The starting design is an 82-residue minibinder that lies against its target, a DUF721 domain-containing protein from Candidatus Doudnabacteria, mainly through its third helix.

Target: MESLKNLLKQKKKGRGLNRPLQIYELFGVWNDRAKSYFGGKNIRCHPKFLRGKTLYVQVQGAALASELQLRHADLVKKINDHFGKKMVERIVFKL

Starting design: GNVFGSYGGEFGYEAGDARNMAQNLIDILKQLIKENKNDPRIVRKLRRELTRFQRKIKKQRSESDIINAMAKAATTIIKILQ

Backbone model:
Amino acid sequence: MESLKNLLKQKKKGRGLNRPLQIYELFGVWNDRAKSYFGGKNIRCHPKFLRGKTLYVQVQGAALASELQLRHADLVKKINDHFGKKMVERIVFKL
Amino acid sequence: GNVFGSYGGEFGYEAGDARNMAQNLIDILKQLIKENKNDPRIVRKLRRELTRFQRKIKKQRSESDIINAMAKAATTIIKILQ
Repeated sequence: MESLKNLLKQKKKGRGLNRPLQIYELFGVWNDRAKSYFGGKNIRCHPKFLRGKTLYVQVQGAALASELQLRHADLVKKINDHFGKKMVERIVFKL
Repeated sequence: GNVFGSYGGEFGYEAGDARNMAQNLIDILKQLIKENKNDPRIVRKLRRELTRFQRKIKKQRSESDIINAMAKAATTIIKILQ
């Protein structure tokens, strides 16, 4: 894996936000958007990593995974709307 | 489902590497402080967030809590730099 210091040298747009920081921001966006279907309450899932444009999310419990899968397309849209680009193409839920 | 984020150009790790990701964010914060050394207001805000983040992750035991702390810190850093 390439070091975050090397990625900072490839800065764009002002103060140099780069891809590593955007990935951590994506995790926060995931948390906020997923909660919206459950009244803002914490749910038992967390993002793990982004590979290409596939976001991998660890989910505790098959019922929650099924609920999130039903909302897959809407979740992808909500995430990409935040970034103004196709940041994520699909989400894989792991039990 | 056994997908790992080991391919080049992607970030995030399996459950066992959350502490390494947290250290990488600490390194980002330190580099940002260095790069903004001529702006005392930004440096002060970044140092405050660095201290807060380091304290937070010392107390966290689970991967989920560490990842959530990193997400919150990243959001704060982005707001500081806007």

Along that helix, binder E63, S64 and I67 meet target H46. Binder I67 and A71 rest against target F27, and binder N68 hydrogen-bonds to target N31. Farther along, binder I77 and I78 cover target L21. Target Y24 is contacted by binder A74 and, from the first helix, L25. In the binder's opening loop, E10 and F11 reach target R51 and R19, respectively.

All structures and outcomes here come from computation, and none from experiment. Each mutant is built from, and compared with, the best design so far, called the incumbent.

## Positions 11 and 24

Problem: Binder F11 lies against target R19, and binder N24 grazes target Y24. What does F11->Y + N24->H do?

Solution: The pair is predicted to be helpful, and this mutant becomes the incumbent. The binder shifts, leaving Y11 in faint contact with target F49, while H24 rests on target P20 and hydrogen-bonds to target Y24. A ring that can both pack and hydrogen-bond plausibly suits this spot, though neither substitution is tested alone.

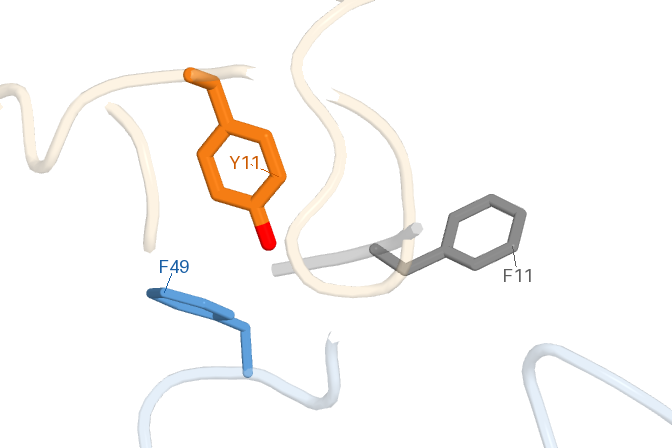
F11->Y near target F49, with the old binder overlaid on the new pose; close-ups show old side chains in gray, new ones in orange and target residues in blue. Throughout, dashed lines are the polar contacts of just the one model drawn; the text follows the consensus of the predictions, so the two can differ.

## Position 82

Problem: Q82, the binder's last residue, has no lasting contact with the target. Does Q82->N matter?

Solution: The substitution is predicted to be harmless but no improvement, so the incumbent stays. N82 finds no partner either, which probably explains the tie. The pose moves and binder E63 gains a hydrogen bond to target H46, without evident benefit.

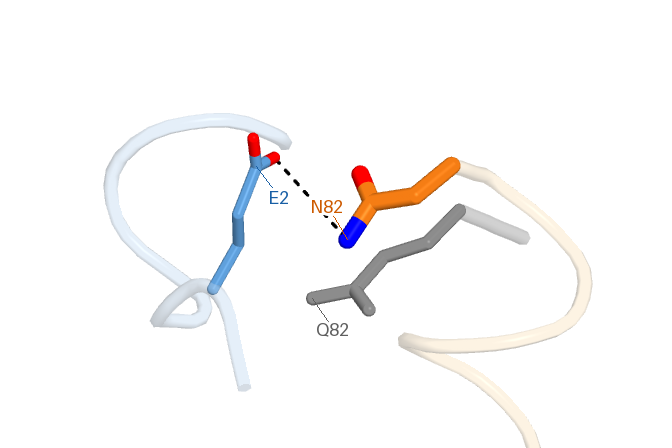
Q82->N, shown with target E2.

## Position 77

Problem: Binder I77, in the third helix, sits against target L21. How does I77->W fare?

Solution: This mutant is expected to be a weaker binder and is set aside. Its placement on the target is too uncertain to read contacts from. Tryptophan may be too bulky for a spot that isoleucine fits, but that is conjecture.

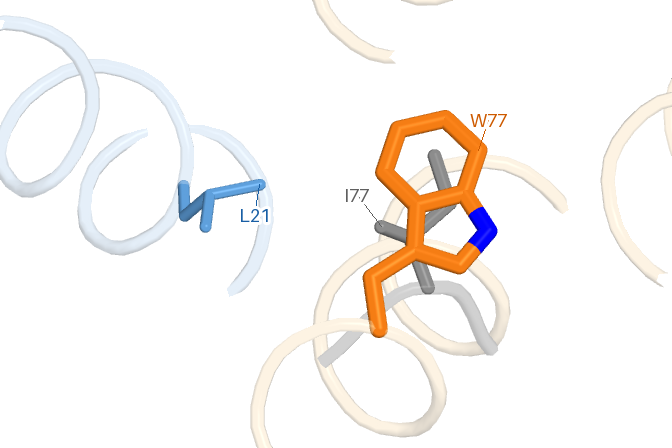
I77->W beside target L21.

## Positions 11, 64 and 70

Problem: Binder Y11 brushes target F49, binder S64 contacts target H46, and binder M70 leans on target Y24. What follows from Y11->D + S64->M + M70->E?

Solution: Predicted binding is about the same, and the incumbent remains. D11 has no steady partner, M64 spreads over target N31, K35, N42 and I43, and E70 still meets target Y24. In the shifted pose, binder M21 gains target F27 and binder L25 forms a backbone hydrogen bond with target Y24. However, binder H24 loses its hydrogen bond, and binder I28 and I67 lose target P20 and P47, respectively. Gains and losses may cancel.

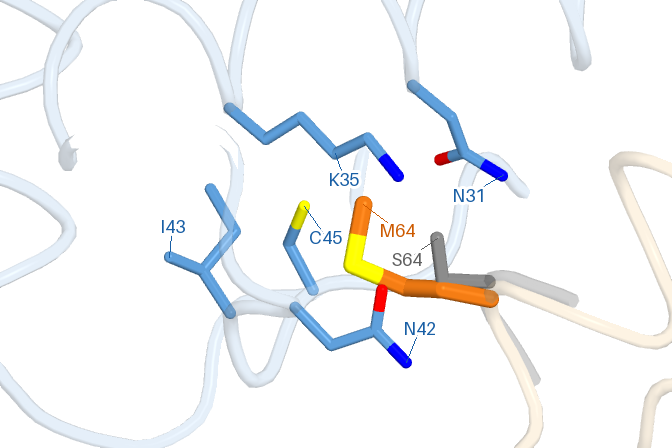
S64->M with target N31, K35, N42, I43 and C45, the old binder overlaid on the new pose.

## Position 71

Problem: Binder A71, midway along the third helix, presses on target F27. What happens with A71->G?

Solution: The mutant is expected to be a much stronger binder and takes over as incumbent. G71 only skims target Y24, E25 and G28, but the binder resettles: its M21 meets target F27, its S62 hydrogen-bonds to target N42, and its E63 lies against target H46. Glycine usually costs a helix some stability, yet here removing a methyl group seems to let the two surfaces fit together better.

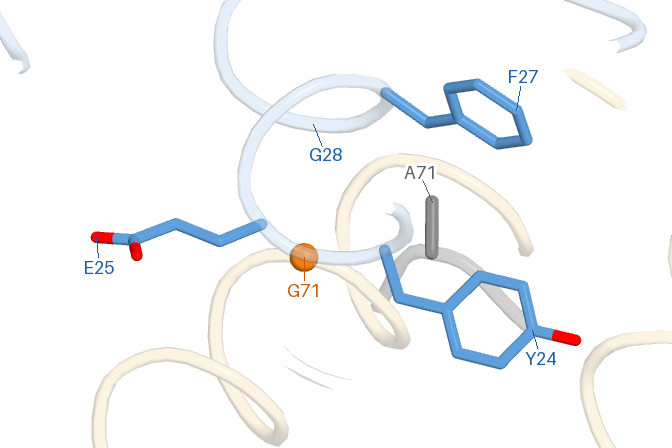
A71->G amid target Y24, E25, F27 and G28.

## Position 35

Problem: Binder E35, in the first helix, forms a salt bridge with target R15. What is the effect of E35->T?

Solution: It is predicted to be harmless, with no gain to displace the incumbent. The pose shifts, the bridge disappears, and T35 merely grazes target K13 and G14. Exposed salt bridges often contribute little because water competes for both charges, and that may apply here.

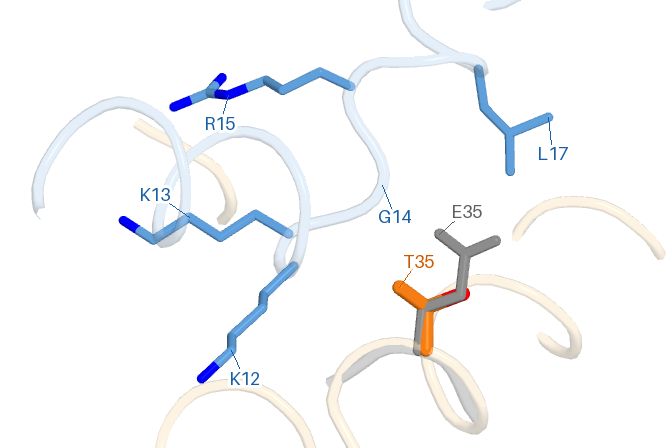
E35->T with target K12, K13, G14, R15 and L17.

## Position 35 again

Problem: E35->D keeps the negative charge of the binder residue that pairs with target R15, on a shorter side chain. Where does that lead?

Solution: The mutant is expected to be neither a stronger nor a weaker binder, and it is not kept. D35 makes no bridge and has only slight contact with target K13. Two substitutions have now lost the bridge without apparent cost, suggesting that it is dispensable.

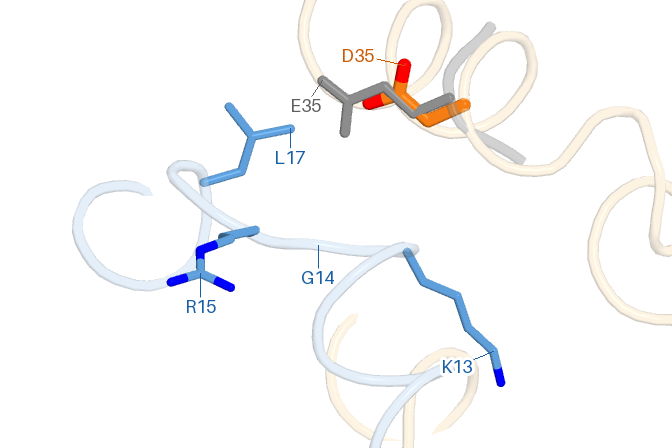
E35->D with target K13, G14, R15 and L17.

## Positions 7 and 77

Problem: Binder Y7, in the opening loop, has no steady target partner, while binder I77 rests on target L21. What comes of Y7->N + I77->K?

Solution: Together they are predicted to be very harmful and are discarded. N7 remains unengaged. K77 still reaches target L21 and adds a hydrogen bond to target N18, but neighboring binder I78 loses its hold on that leucine. Considering the tryptophan result too, position 77 probably prefers a compact hydrophobic side chain, although the loop substitution may share the blame.

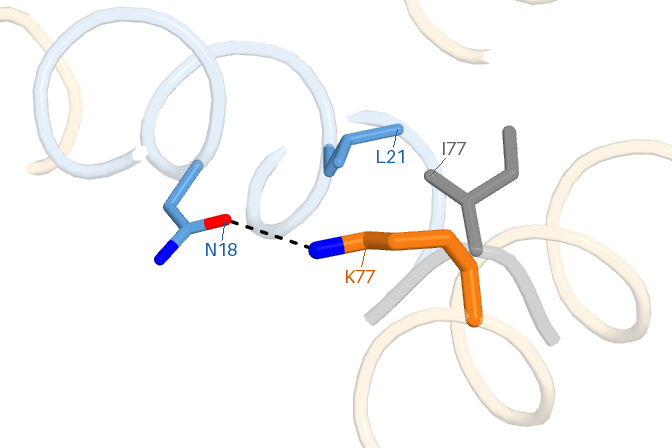
I77->K beside target N18 and L21.

## Position 67

Problem: Binder I67 nestles among target F27, N31, H46 and P47. How does the complex respond to I67->N?

Solution: A much weaker binder is expected, so isoleucine stays. Of those partners, N67 keeps only P47. Nearby, binder S62 loses its hydrogen bond to target N42, and binder S64 loses its bonds to target N31 and N42. A polar amide is a poor match for this largely ring-lined surface, and the isoleucine likely also positions its neighbors for hydrogen bonding.

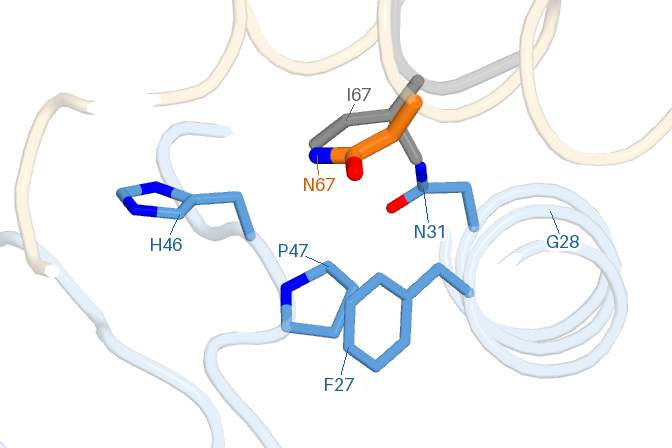
I67->N among target F27, G28, N31, H46 and P47.

## Position 68

Problem: Binder N68 hydrogen-bonds to target N31. What does N68->D change?

Solution: This substitution is predicted to be helpful and joins the incumbent. D68 keeps the hydrogen bond and adds a salt bridge with target K35. Aspartate has nearly the shape of asparagine, so it probably gains the charge attraction without disturbing the fit.

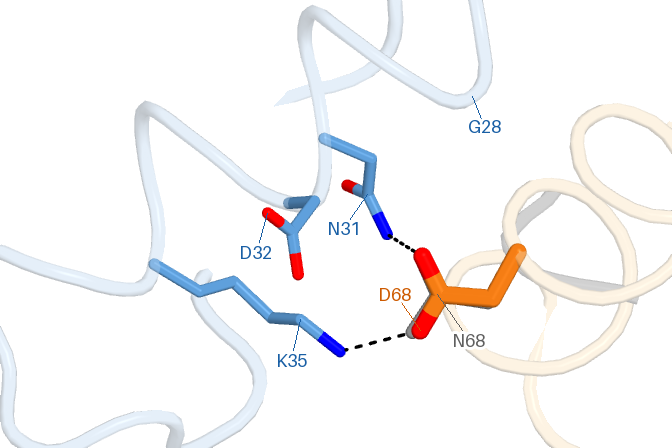
N68->D with target G28, N31, D32 and K35.

## Positions 28, 63 and 68

Problem: Binder I28, in the first helix, contacts target L17, P20 and L21. Binder E63 skims target H46, and binder D68 engages target N31 and K35. What about I28->L + E63->G + D68->R?

Solution: The combination is predicted to be severely harmful, leaving the incumbent in place. L28 retains only a light touch on target P20, G63 has no steady contact, and R68 puts positive charge near target K35. As the pose moves, binder D65 loses its hydrogen bond to target N42 and binder T75 leaves target E25. Charge repulsion and poorer packing are both plausible causes, and this mutant cannot separate them.

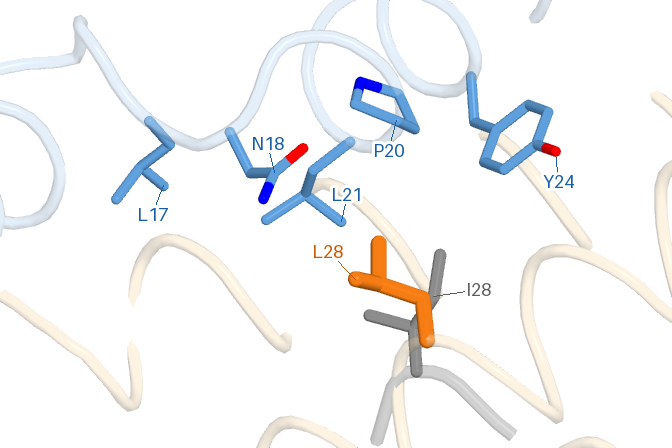
I28->L with target L17, N18, P20, L21 and Y24.

## Positions 13, 15 and 25

Problem: In the binder's loop, Y13 lies on target P47 and shares a backbone hydrogen bond with target K48, which binder A15 brushes. Binder L25 contacts target Y24. What results from Y13->H + A15->D + L25->K?

Solution: This mutant is expected to be a far weaker binder and is dropped. Neither H13 nor D15 holds the target, the pose shifts, and binder D65 loses its hydrogen bond to target N42. K25 still meets target Y24 but brings charge to a hydrophobic contact. That charge, the loosened loop, or both could be responsible.

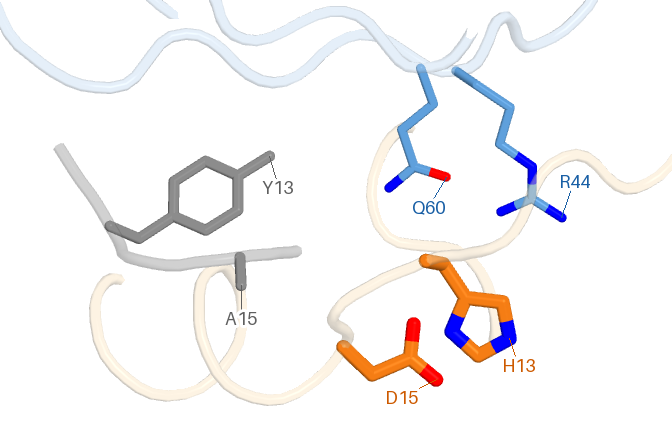
Y13->H + A15->D with target R44 and Q60, the old binder overlaid on the new pose.

## Position 14

Problem: Binder E14, also in the loop, makes glancing contact with target K48. What does E14->P bring?

Solution: The prediction is that it is harmless, though no better, and the incumbent holds. P14 has no steady partner. With a shift in pose, binder I67 gains target H46 while binder T75 loses target E25. The glutamate apparently contributes little.

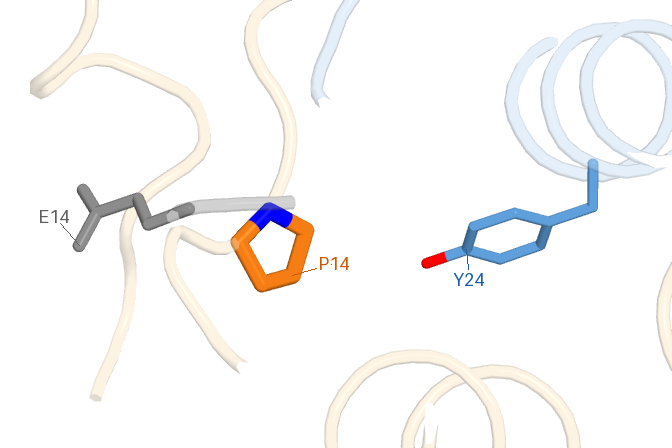
E14->P with target Y24, the old binder overlaid on the new pose.

## Positions 9, 10 and 13

Problem: Binder G9 has no lasting contact, binder E10 lies against target L50 and R51, and binder Y13 holds target P47 and K48. How does G9->D + E10->I + Y13->Q turn out?

Solution: Little change in binding is expected, and the mutant is not adopted. D9 forms a salt bridge with target R19 and meets target L50, while I10 just brushes target K48 and F49. Q13 rests on target F49 and preserves the backbone bond to target K48. The loop seems to trade one set of contacts for a comparable one.

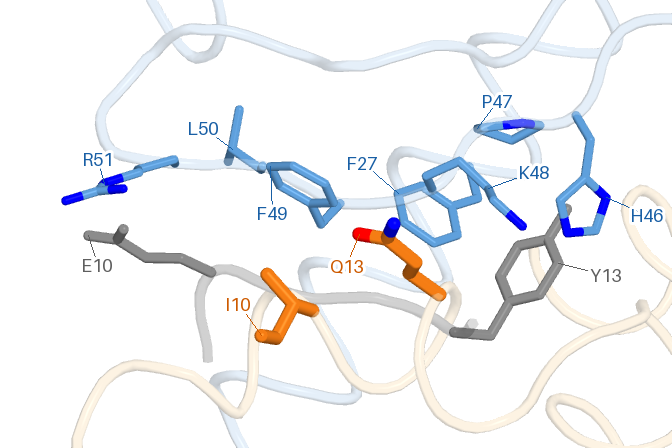
Y13->Q + E10->I with target F27, H46, P47, K48, F49, L50 and R51.

## Positions 14, 18 and 78

Problem: Binder E14 grazes target K48, binder A18 in the first helix has no steady partner, and binder I78 contacts target L21 and E25. What is the effect of E14->P + A18->P + I78->L?

Solution: A stronger binder is expected, and all three substitutions enter the incumbent. P14 remains unengaged, P18 settles against target H46, and L78 adds target Q22 to the old partners. In the new pose, binder A15 meets target F49 and the backbone of binder G16 hydrogen-bonds to target H46. Proline near the start of the helix may steady the adjoining loop. Since E14->P alone changes little, the gain likely involves one or both of the other substitutions.

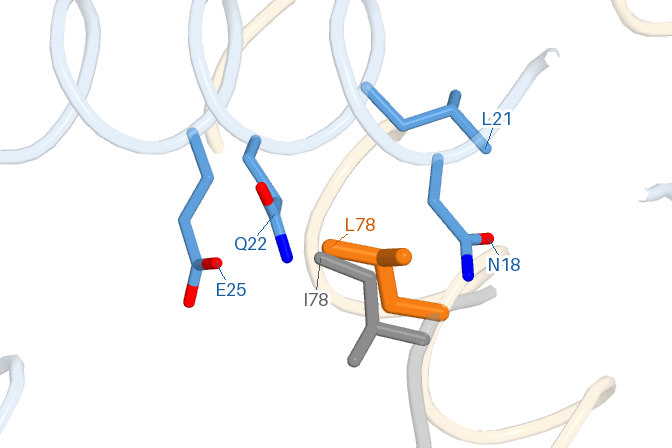
I78->L with target N18, L21, Q22 and E25.

## Position 7

Problem: Binder Y7 now lies against target I23. Does Y7->T make a difference?

Solution: It is predicted to be harmless, without benefit, so tyrosine stays. T7 has no steady contact, and the shifted pose separates binder A15 from target F49. Both lost contacts appear to be of minor importance.

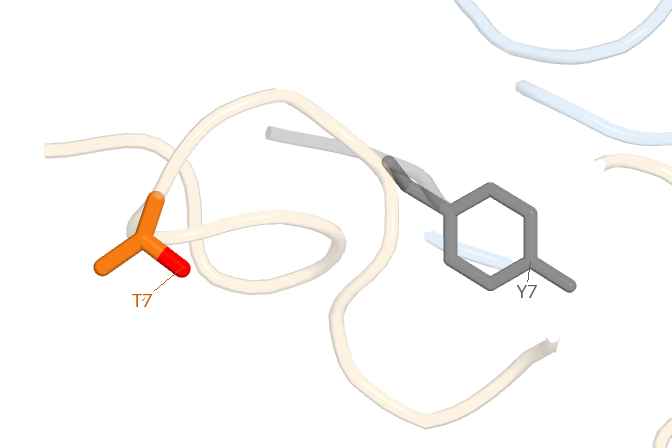
Y7->T, with the old binder overlaid on the new pose and no target residue near enough to draw.

## What the target wants

The best design overall carries F11->Y + E14->P + A18->P + N24->H + N68->D + A71->G + I78->L. It is expected to be a far stronger binder than the starting design, and its interface is modelled with confidence.

Final design: GNVFGSYGGEYGYPAGDPRNMAQHLIDILKQLIKENKNDPRIVRKLRRELTRFQRKIKKQRSESDIIDAMGKAATTILKILQ

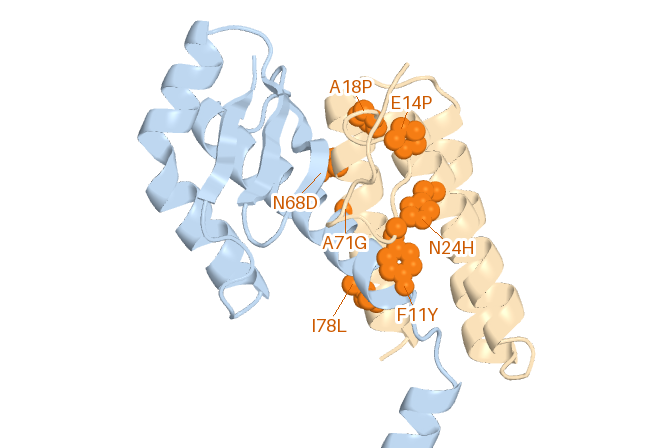
The whole final complex, with the target in pale blue, the binder in pale orange and side chains that differ from the start as orange spheres.

The predictions favor hydrophobic cover in two places: binder I67 against target F27, H46 and P47, and aliphatic side chains at binder 28, 77 and 78 around target L21. Between them, binder M21, H24, L25, M70 and A74 surround target Y24, and glycine is strongly preferred to alanine at binder 71.

Small polar residues at binder 62, 64 and 65 supply hydrogen bonds to target N42, with S64 also reaching target N31. Aspartate is favored at binder 68, near target K35, although that salt bridge is not among the final modelled contacts. Binder G16 and P18 hold the end of the loop and the start of the first helix against target H46 and K48. Binder positions 7, 14, 35 and 82 appear more tolerant.

The predictions argue most directly against asparagine at binder 67 and tryptophan at 77. They also suggest avoiding positive charge at binder 25, 68 and 77, and changes that detach the loop from target K48, though these warnings rest on mutants with several substitutions.